A binder for this site on the carbon storage regulator from Zooshikella faced a problem of mixed chemistry. Along the target's strands, hydrophobic side chains lay among positively charged arginines, with a histidine in an adjoining loop. Covering such a surface meant shielding nonpolar groups from water without leaving polar ones stranded.

Target sequence: MLILGRQVGQSLRVGDFRLILRGRNPKDAEITLVYGHRVRIMTVAYTLAFKLGKSITITPYSHRGNEFINERAMNQVNFHIRAPRDVPVIRDEVEAVRSQQST

Starting nanobody (VHH): QVQLVESGGGLVQAGGSLRLACIASGRTSSVDTYAWFRQAPGKEREFVAAIIWISRFTYYGESVKGRFTISRDNAKNTVYLQMNRLKPEDTAVYFCAASRTSGWIDLKASGYDFWGQGTQVTVSS

Predicted structure:
Amino acid sequence: MLILGRQVGQSLRVGDFRLILRGRNPKDAEITLVYGHRVRIMTVAYTLAFKLGKSITITPYSHRGNEFINERAMNQVNFHIRAPRDVPVIRDEVEAVRSQQST
Amino acid sequence: QVQLVESGGGLVQAGGSLRLACIASGRTSSVDTYAWFRQAPGKEREFVAAIIWISRFTYYGESVKGRFTISRDNAKNTVYLQMNRLKPEDTAVYFCAASRTSGWIDLKASGYDFWGQGTQVTVSS
Repeated sequence: MLILGRQVGQSLRVGDFRLILRGRNPKDAEITLVYGHRVRIMTVAYTLAFKLGKSITITPYSHRGNEFINERAMNQVNFHIRAPRDVPVIRDEVEAVRSQQST
Repeated sequence: QVQLVESGGGLVQAGGSLRLACIASGRTSSVDTYAWFRQAPGKEREFVAAIIWISRFTYYGESVKGRFTISRDNAKNTVYLQMNRLKPEDTAVYFCAASRTSGWIDLKASGYDFWGQGTQVTVSS
């Protein structure tokens, strides 16, 4: 299981899915999900797992502590990702560095 | 059951503009995503643009991005496609499509449950 923190506006790739964190609320987060030729906007409740395809399970968690006092805490969600070993999980800033190096 | 009726097609010179309308009727609460597809003779239907009714989130095919605008009018249950700077390659039958509520915009025709009859757009050079 992998744990990745994302700030609002950041994304990650899990296999063929891209998950973009669009916003945070006290009990849930807003994400945009991209899969091939399909785009979806959804709300995901903290501590509740959701599935991507057959083999990927993601559980969002709020930042520990006082979410409404600290701007960074308000903008951060920790994604707990369970996926098979052959499913890549790549953060957007790592993917961007690889793209620059390939020029 | 949802019925979709397109209008606004016609003949226009290159560089011109047209506005297509798609009027939805019936059980429109059962659908959320509306899309425009187009089909030139001998080709498969090509995604043009889509809108999610509730959120007004829009998405455009690369060949029309910046030239076409999709919008909707809640009071008239109508989706519009404003087509500007038209080119001869935009010549096609334009179809309105809708999918049952899922929150997804599908770029392929197979993702849509309801279809209009189509309206012809012809762009002369």

Residues are numbered sequentially along each chain, not by an antibody scheme. Every structure and outcome below came from computation, and none was measured in the laboratory.

At the start, the binder's CDR2 set F57 against the target's V39 and I41. In CDR3, W104 lay across the target's L33, Y35, R38, V39 and R40, while binder residues 105 to 108 ran along target residues 37 to 39. Each round mutated the parent sequence, meaning the best design so far, and was compared with it.

## Round 1: S102K

S102K, in CDR3, left predicted affinity about the same. The serine had only grazed the target's R40, and the lysine found no lasting partner. A side chain this peripheral probably had little to gain or lose. The parent sequence was kept.

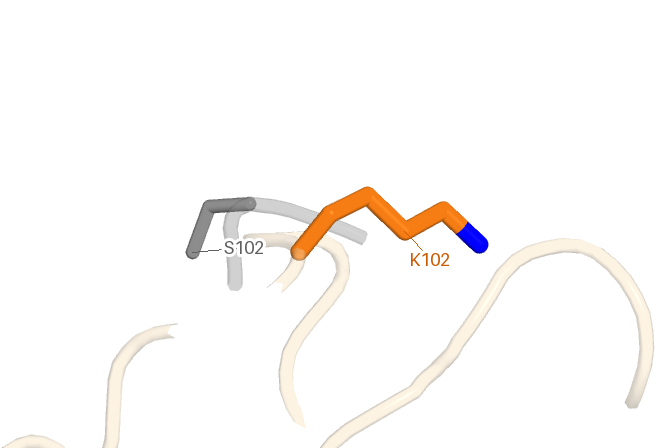
S102K, with the old binder laid onto the new pose and no target residue near enough to draw; in close-ups the old side chain is gray, the new one orange and the target blue. These views use one predicted model apiece and draw its polar contacts as dashes; the text goes by what most predictions agree on, which may be fewer bonds.

## Round 2: I52V

With I52V, in CDR2, predicted affinity rose. Neither residue touched the target consistently, so direct contacts did not explain the gain. The binder's F57 did newly reach the target's R40, suggesting that the smaller valine let the loop settle differently. V52 entered the parent sequence.

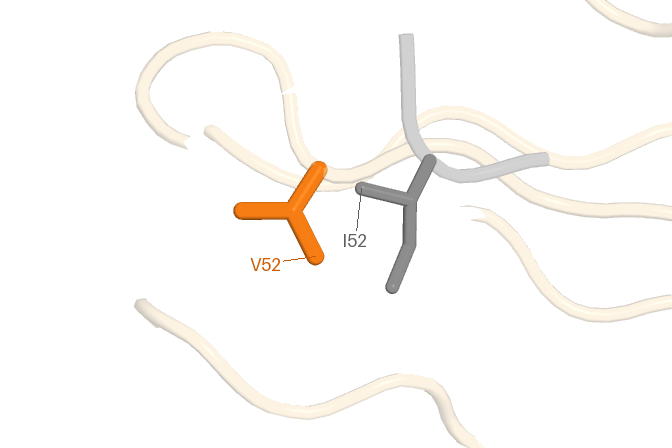
I52V, with no target residue close enough to be drawn.

## Round 3: D106T

Predicted affinity fell with D106T, in CDR3. The aspartate had hydrogen-bonded to the target's H37 and lain against R38, forming a salt bridge with it. Threonine merely brushed both. Its neutral hydroxyl was evidently a poor substitute for a carboxylate beside an arginine, and D106 stayed.

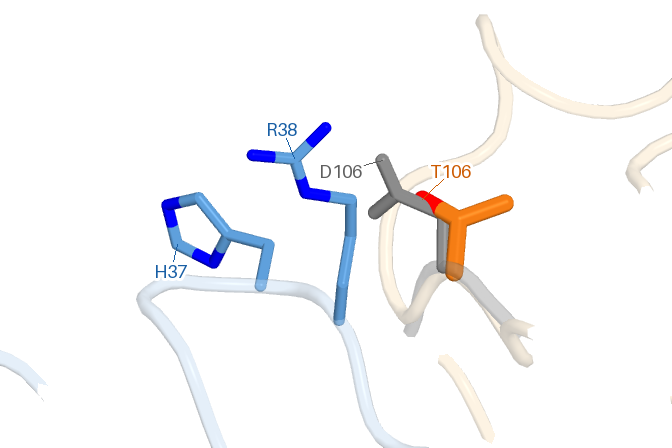
D106T beside the target's H37 and R38.

## Round 4: Y59S/G103D

The pair Y59S/G103D lowered predicted affinity. In CDR2, the tyrosine had rested on the target's V39, a contact the small serine lost. In CDR3, aspartate leaned on the target's R40, where glycine had only skimmed V39 and R40. Uncovering the valine was a plausible cost, but the two effects could not be separated. Neither mutation was kept.

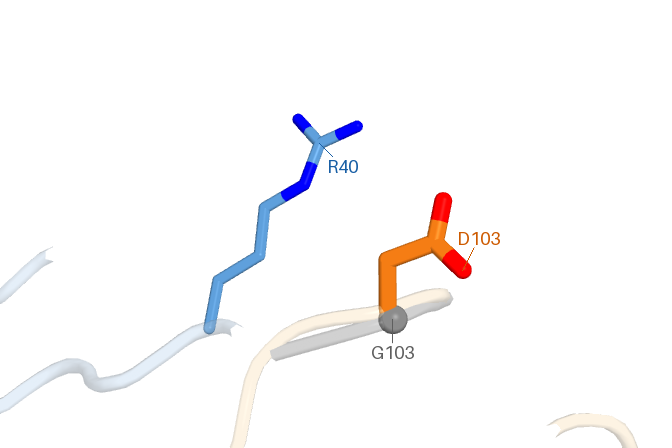
G103D and the target's R40, with the old binder laid onto the new pose.

## Round 5: F57L/D106Y

For F57L/D106Y, predicted affinity was lower. The variant could not be placed reliably on the target, so its contacts were unknown. It gave up the ring that had covered the target's V39, R40 and I41, along with the carboxylate that had engaged H37 and R38. Round 3 made the lost aspartate a likely contributor. The parent sequence stood.

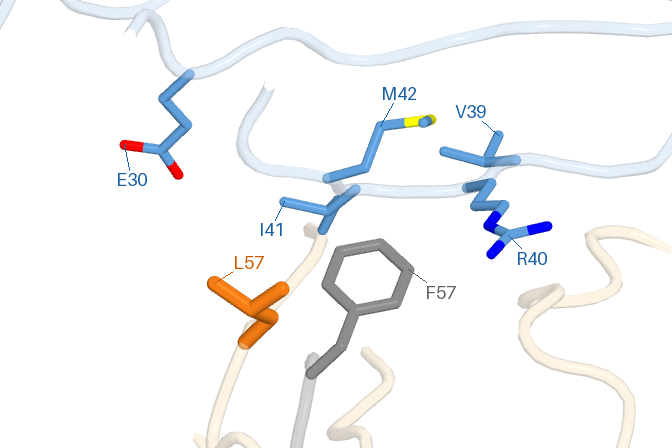
F57L near the target's V39, R40 and I41.

## Round 6: F57L/Y59K

Predicted affinity fell sharply with F57L/Y59K. Again no dependable binding arrangement emerged, although D106 was intact. Both CDR2 rings had touched the target's V39, and replacing them together may have left too little nonpolar cover there. Lysine also added positive charge near an arginine-rich surface. Both mutations were discarded.

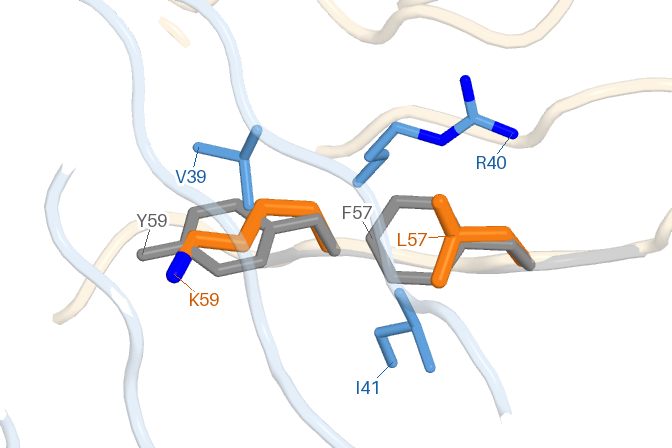
F57L/Y59K by the target's V39, R40 and I41, with the variant laid onto the earlier design's pose.

## Round 7: F57K/L107T

F57K/L107T raised predicted affinity. Lysine kept the contact with the target's I41, presumably through its hydrocarbon stem, but let go of V39 and R40. In CDR3, threonine preserved the main-chain hydrogen bond to the target's H37 and traded leucine's contacts with H37 and V39 for a further bond to the H37 backbone.

Neither mutation could be credited alone, but position 57 clearly did not require a ring. Both passed into the parent sequence.

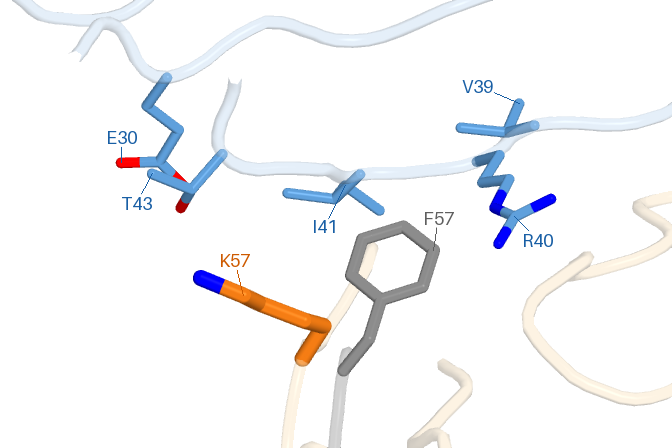
F57K with the target's V39, R40, I41 and T43.

## Round 8: T107M/K108T

After T107M/K108T, in CDR3, predicted affinity was essentially unchanged. Methionine retained the main-chain bond to the target's H37 and exchanged threonine's extra bond for contacts with H37 and V39. T108 touched H37 as lysine had. Elsewhere, the binder's I105 gained contact with V39, while D106 lost its hydrogen bond to H37. Added nonpolar contact may have balanced the lost bonds. The parent sequence was retained.

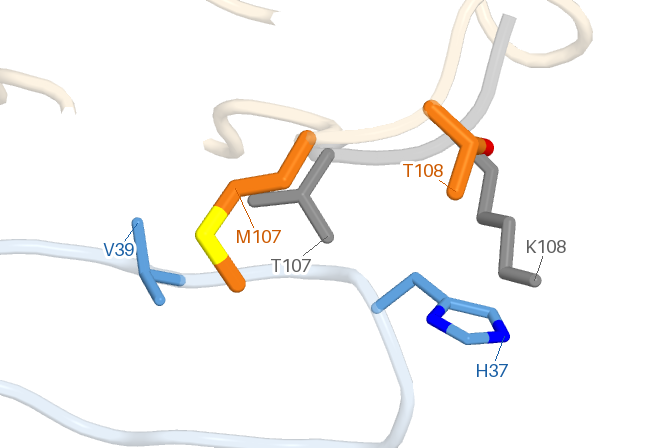
T107M/K108T alongside the target's H37 and V39.

## Round 9: D106E/T107H

Predicted affinity was much lower for D106E/T107H. The complex was too uncertain to show what replaced the parent's bonds to the target's H37 and R38. Glutamate preserved the negative charge but carried it one methylene farther out, which may have spoiled the geometry. The bulky histidine could equally have interfered. Neither was carried forward.

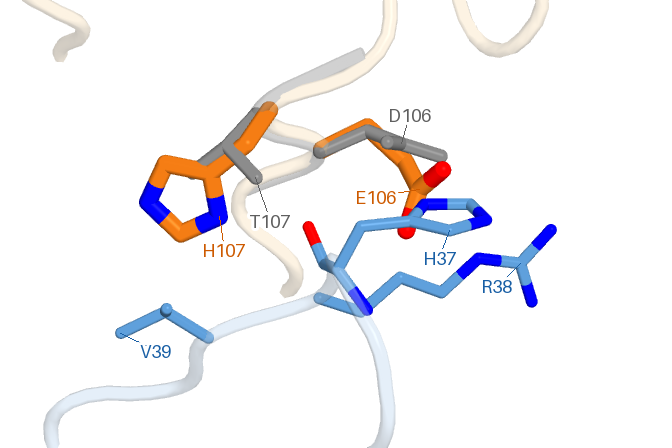
D106E/T107H near the target's H37, R38 and V39, with the variant laid onto the earlier design's pose.

## Round 10: Y59F/G103A

With Y59F/G103A, predicted affinity was higher. Phenylalanine covered the target's V39 and I41, as tyrosine had in the parent sequence, but without a hydroxyl to accommodate beside these nonpolar residues. Alanine turned glycine's glancing approach into a steady contact with the target's R40 and may have stiffened CDR3. Either could have helped, and both joined the parent sequence.

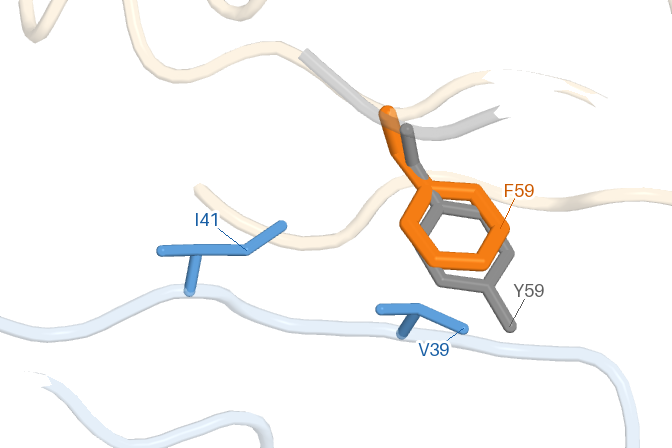
Y59F against the target's V39 and I41.

## Round 11: F59Y/I105M

F59Y/I105M sent predicted affinity steeply down. Yet the tyrosine still covered the target's V39 and I41 and added a hydrogen bond to the I41 backbone. Methionine kept isoleucine's main-chain bond to V39 and also leaned on that residue, while the binder's D106 gained contact with H37.

These contacts did not explain the loss. Possibly the β-branched isoleucine had helped hold CDR3 in an extended shape, though the restored hydroxyl might also have mattered. The parent sequence kept F59 and I105.

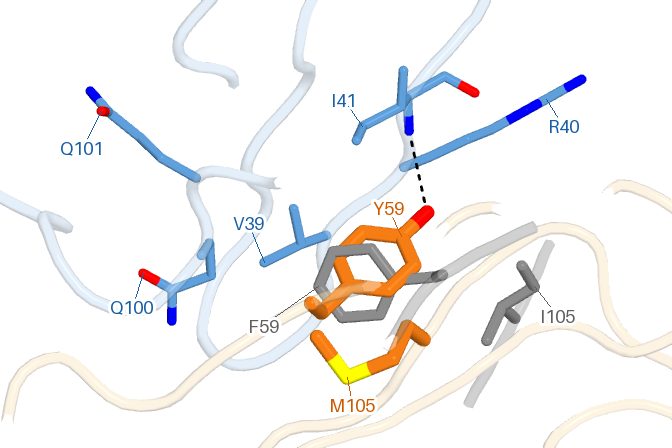
F59Y/I105M near the target's V39, R40 and I41.

## Round 12: A103G/T107L

Predicted affinity held about level with A103G/T107L. Glycine gave up the steady contact with the target's R40. Leucine kept the main-chain bond to H37 and replaced threonine's additional bond with side-chain contact, and the binder's I105 came against the target's V39.

Undoing one mutation each from rounds 7 and 10 thus cost little. This hinted that K57 and F59 had mattered more, although the two reversions could have offset each other. The parent sequence did not change.

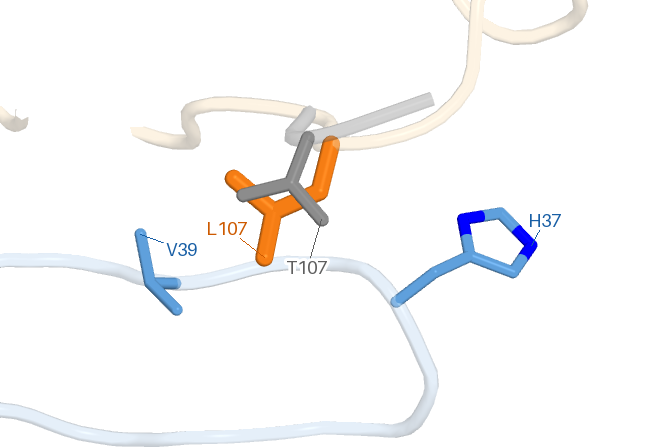
T107L next to the target's H37 and V39.

## Round 13: A103D/D106N

A103D/D106N gave lower predicted affinity. D103 kept the contact with the target's R40 and added a salt bridge to it. Asparagine, similar to aspartate in size but neutral, still lay against the target's R38 but lost both that salt bridge and the hydrogen bond to H37. The binder's F59 also slipped off the target's I41. An ion pair with R40 apparently could not make up for these losses, and the variant was dropped.

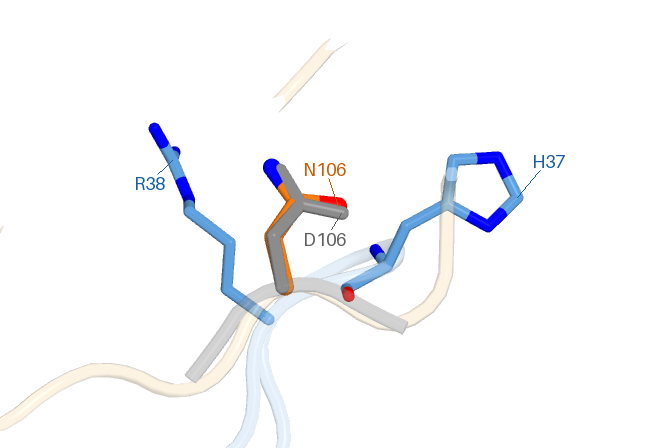
D106N with the target's H37 and R38.

## Round 14: A103Y/D106S

A large fall in predicted affinity followed A103Y/D106S. Tyrosine touched the target's R40, as alanine had, without finding new partners. Serine lost R38 altogether and only grazed the target's H37. This resembled round 3, although the bulk of tyrosine may have deepened the loss. The parent sequence remained in place.

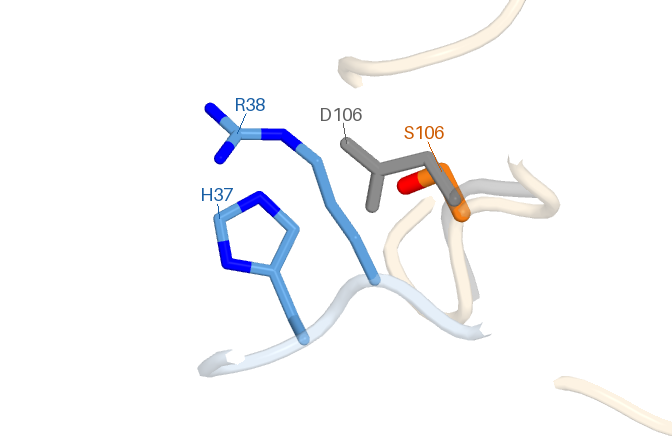
D106S near the target's H37 and R38.

## Round 15: W104E

With W104E, in CDR3, predicted affinity fell dramatically. The tryptophan had spread over the target's F17, L33, Y35, R38, V39 and R40, its broad indole suiting both hydrophobic residues and arginine stems. Glutamate offered only a salt bridge to R38.

The binder's D106 gained contact with the target's H37, but K57 lost a hydrogen bond to T43, F59 left I41, and A103 left R40. Such widespread loosening from a single mutation suggested that the tryptophan anchored the interface. W104 was retained.

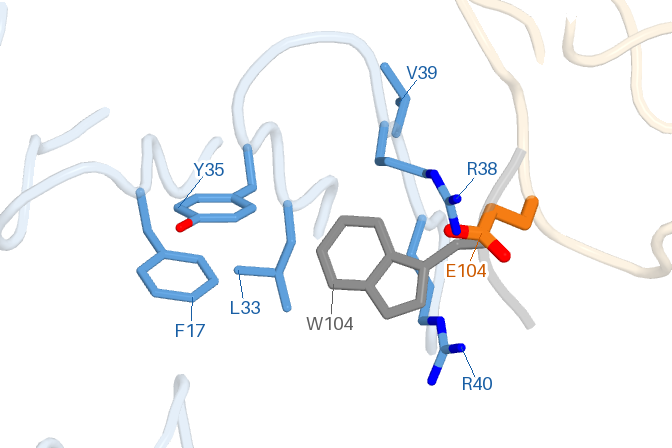
W104E among the target's F17, L33, Y35, R38, V39 and R40.

## Round 16: D106Q/K108S

D106Q/K108S yielded a far lower predicted affinity. No trustworthy placement was found, so the new contacts could not be read. Glutamine lacked the charge that had paired with the target's R38, and serine shortened a side chain that had rested on H37. Since threonine had been tolerated at 108 in round 8, the lost aspartate was the likelier cause. Neither mutation was adopted.

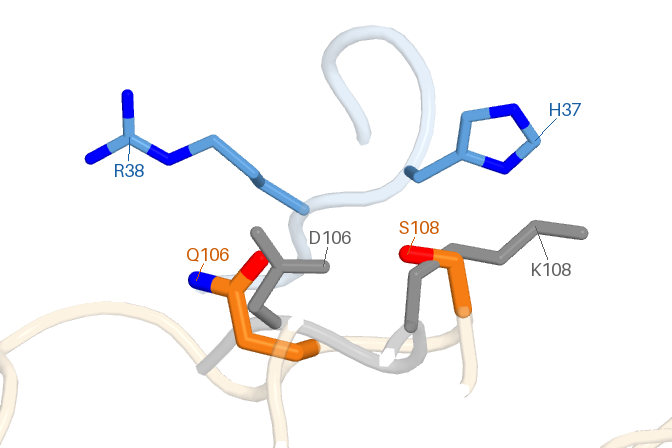
D106Q/K108S beside the target's H37 and R38.

## What the predictions favored

The best design overall was the parent sequence from round 10: QVQLVESGGGLVQAGGSLRLACIASGRTSSVDTYAWFRQAPGKEREFVAAIVWISRKTFYGESVKGRFTISRDNAKNTVYLQMNRLKPEDTAVYFCAASRTSAWIDTKASGYDFWGQGTQVTVSS

It carried I52V/F57K/Y59F/G103A/L107T, and its predicted affinity was far higher than that of the starting nanobody. The modelled interface was moderately confident, and it left the binder's framework K65 near the target's R22, a possible repulsion that no round tested.

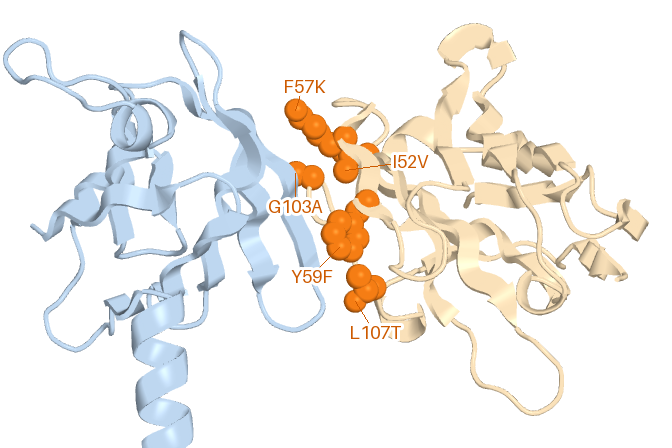
The whole final complex, with the target pale blue, the binder pale orange and the side chains that differ from the start as orange spheres.

The predictions favored a CDR3 joined by main-chain hydrogen bonds from binder positions 105 and 107 to the target's V39 and H37, with two side chains carrying much of the interface. Tryptophan at 104 covered the patch around the target's F17, L33 and Y35, and aspartate at 106 paired with R38. Every variant that replaced that aspartate had lower predicted affinity, although only D106T tested the position alone.

Around this core, the favored binder had phenylalanine at 59 over the target's V39 and I41, lysine at 57 reaching I41 and T43, valine at 52 and isoleucine at 105. Small residues suited 103, while 102, 107 and 108 tolerated some variation. The predictions argued against exchanging the tryptophan's broad surface for a charge, neutralizing 106, or putting serine or lysine at 59, though those last two appeared only alongside other mutations. Pairing a new acidic residue with one of the target's arginines did not make up for giving away these central contacts.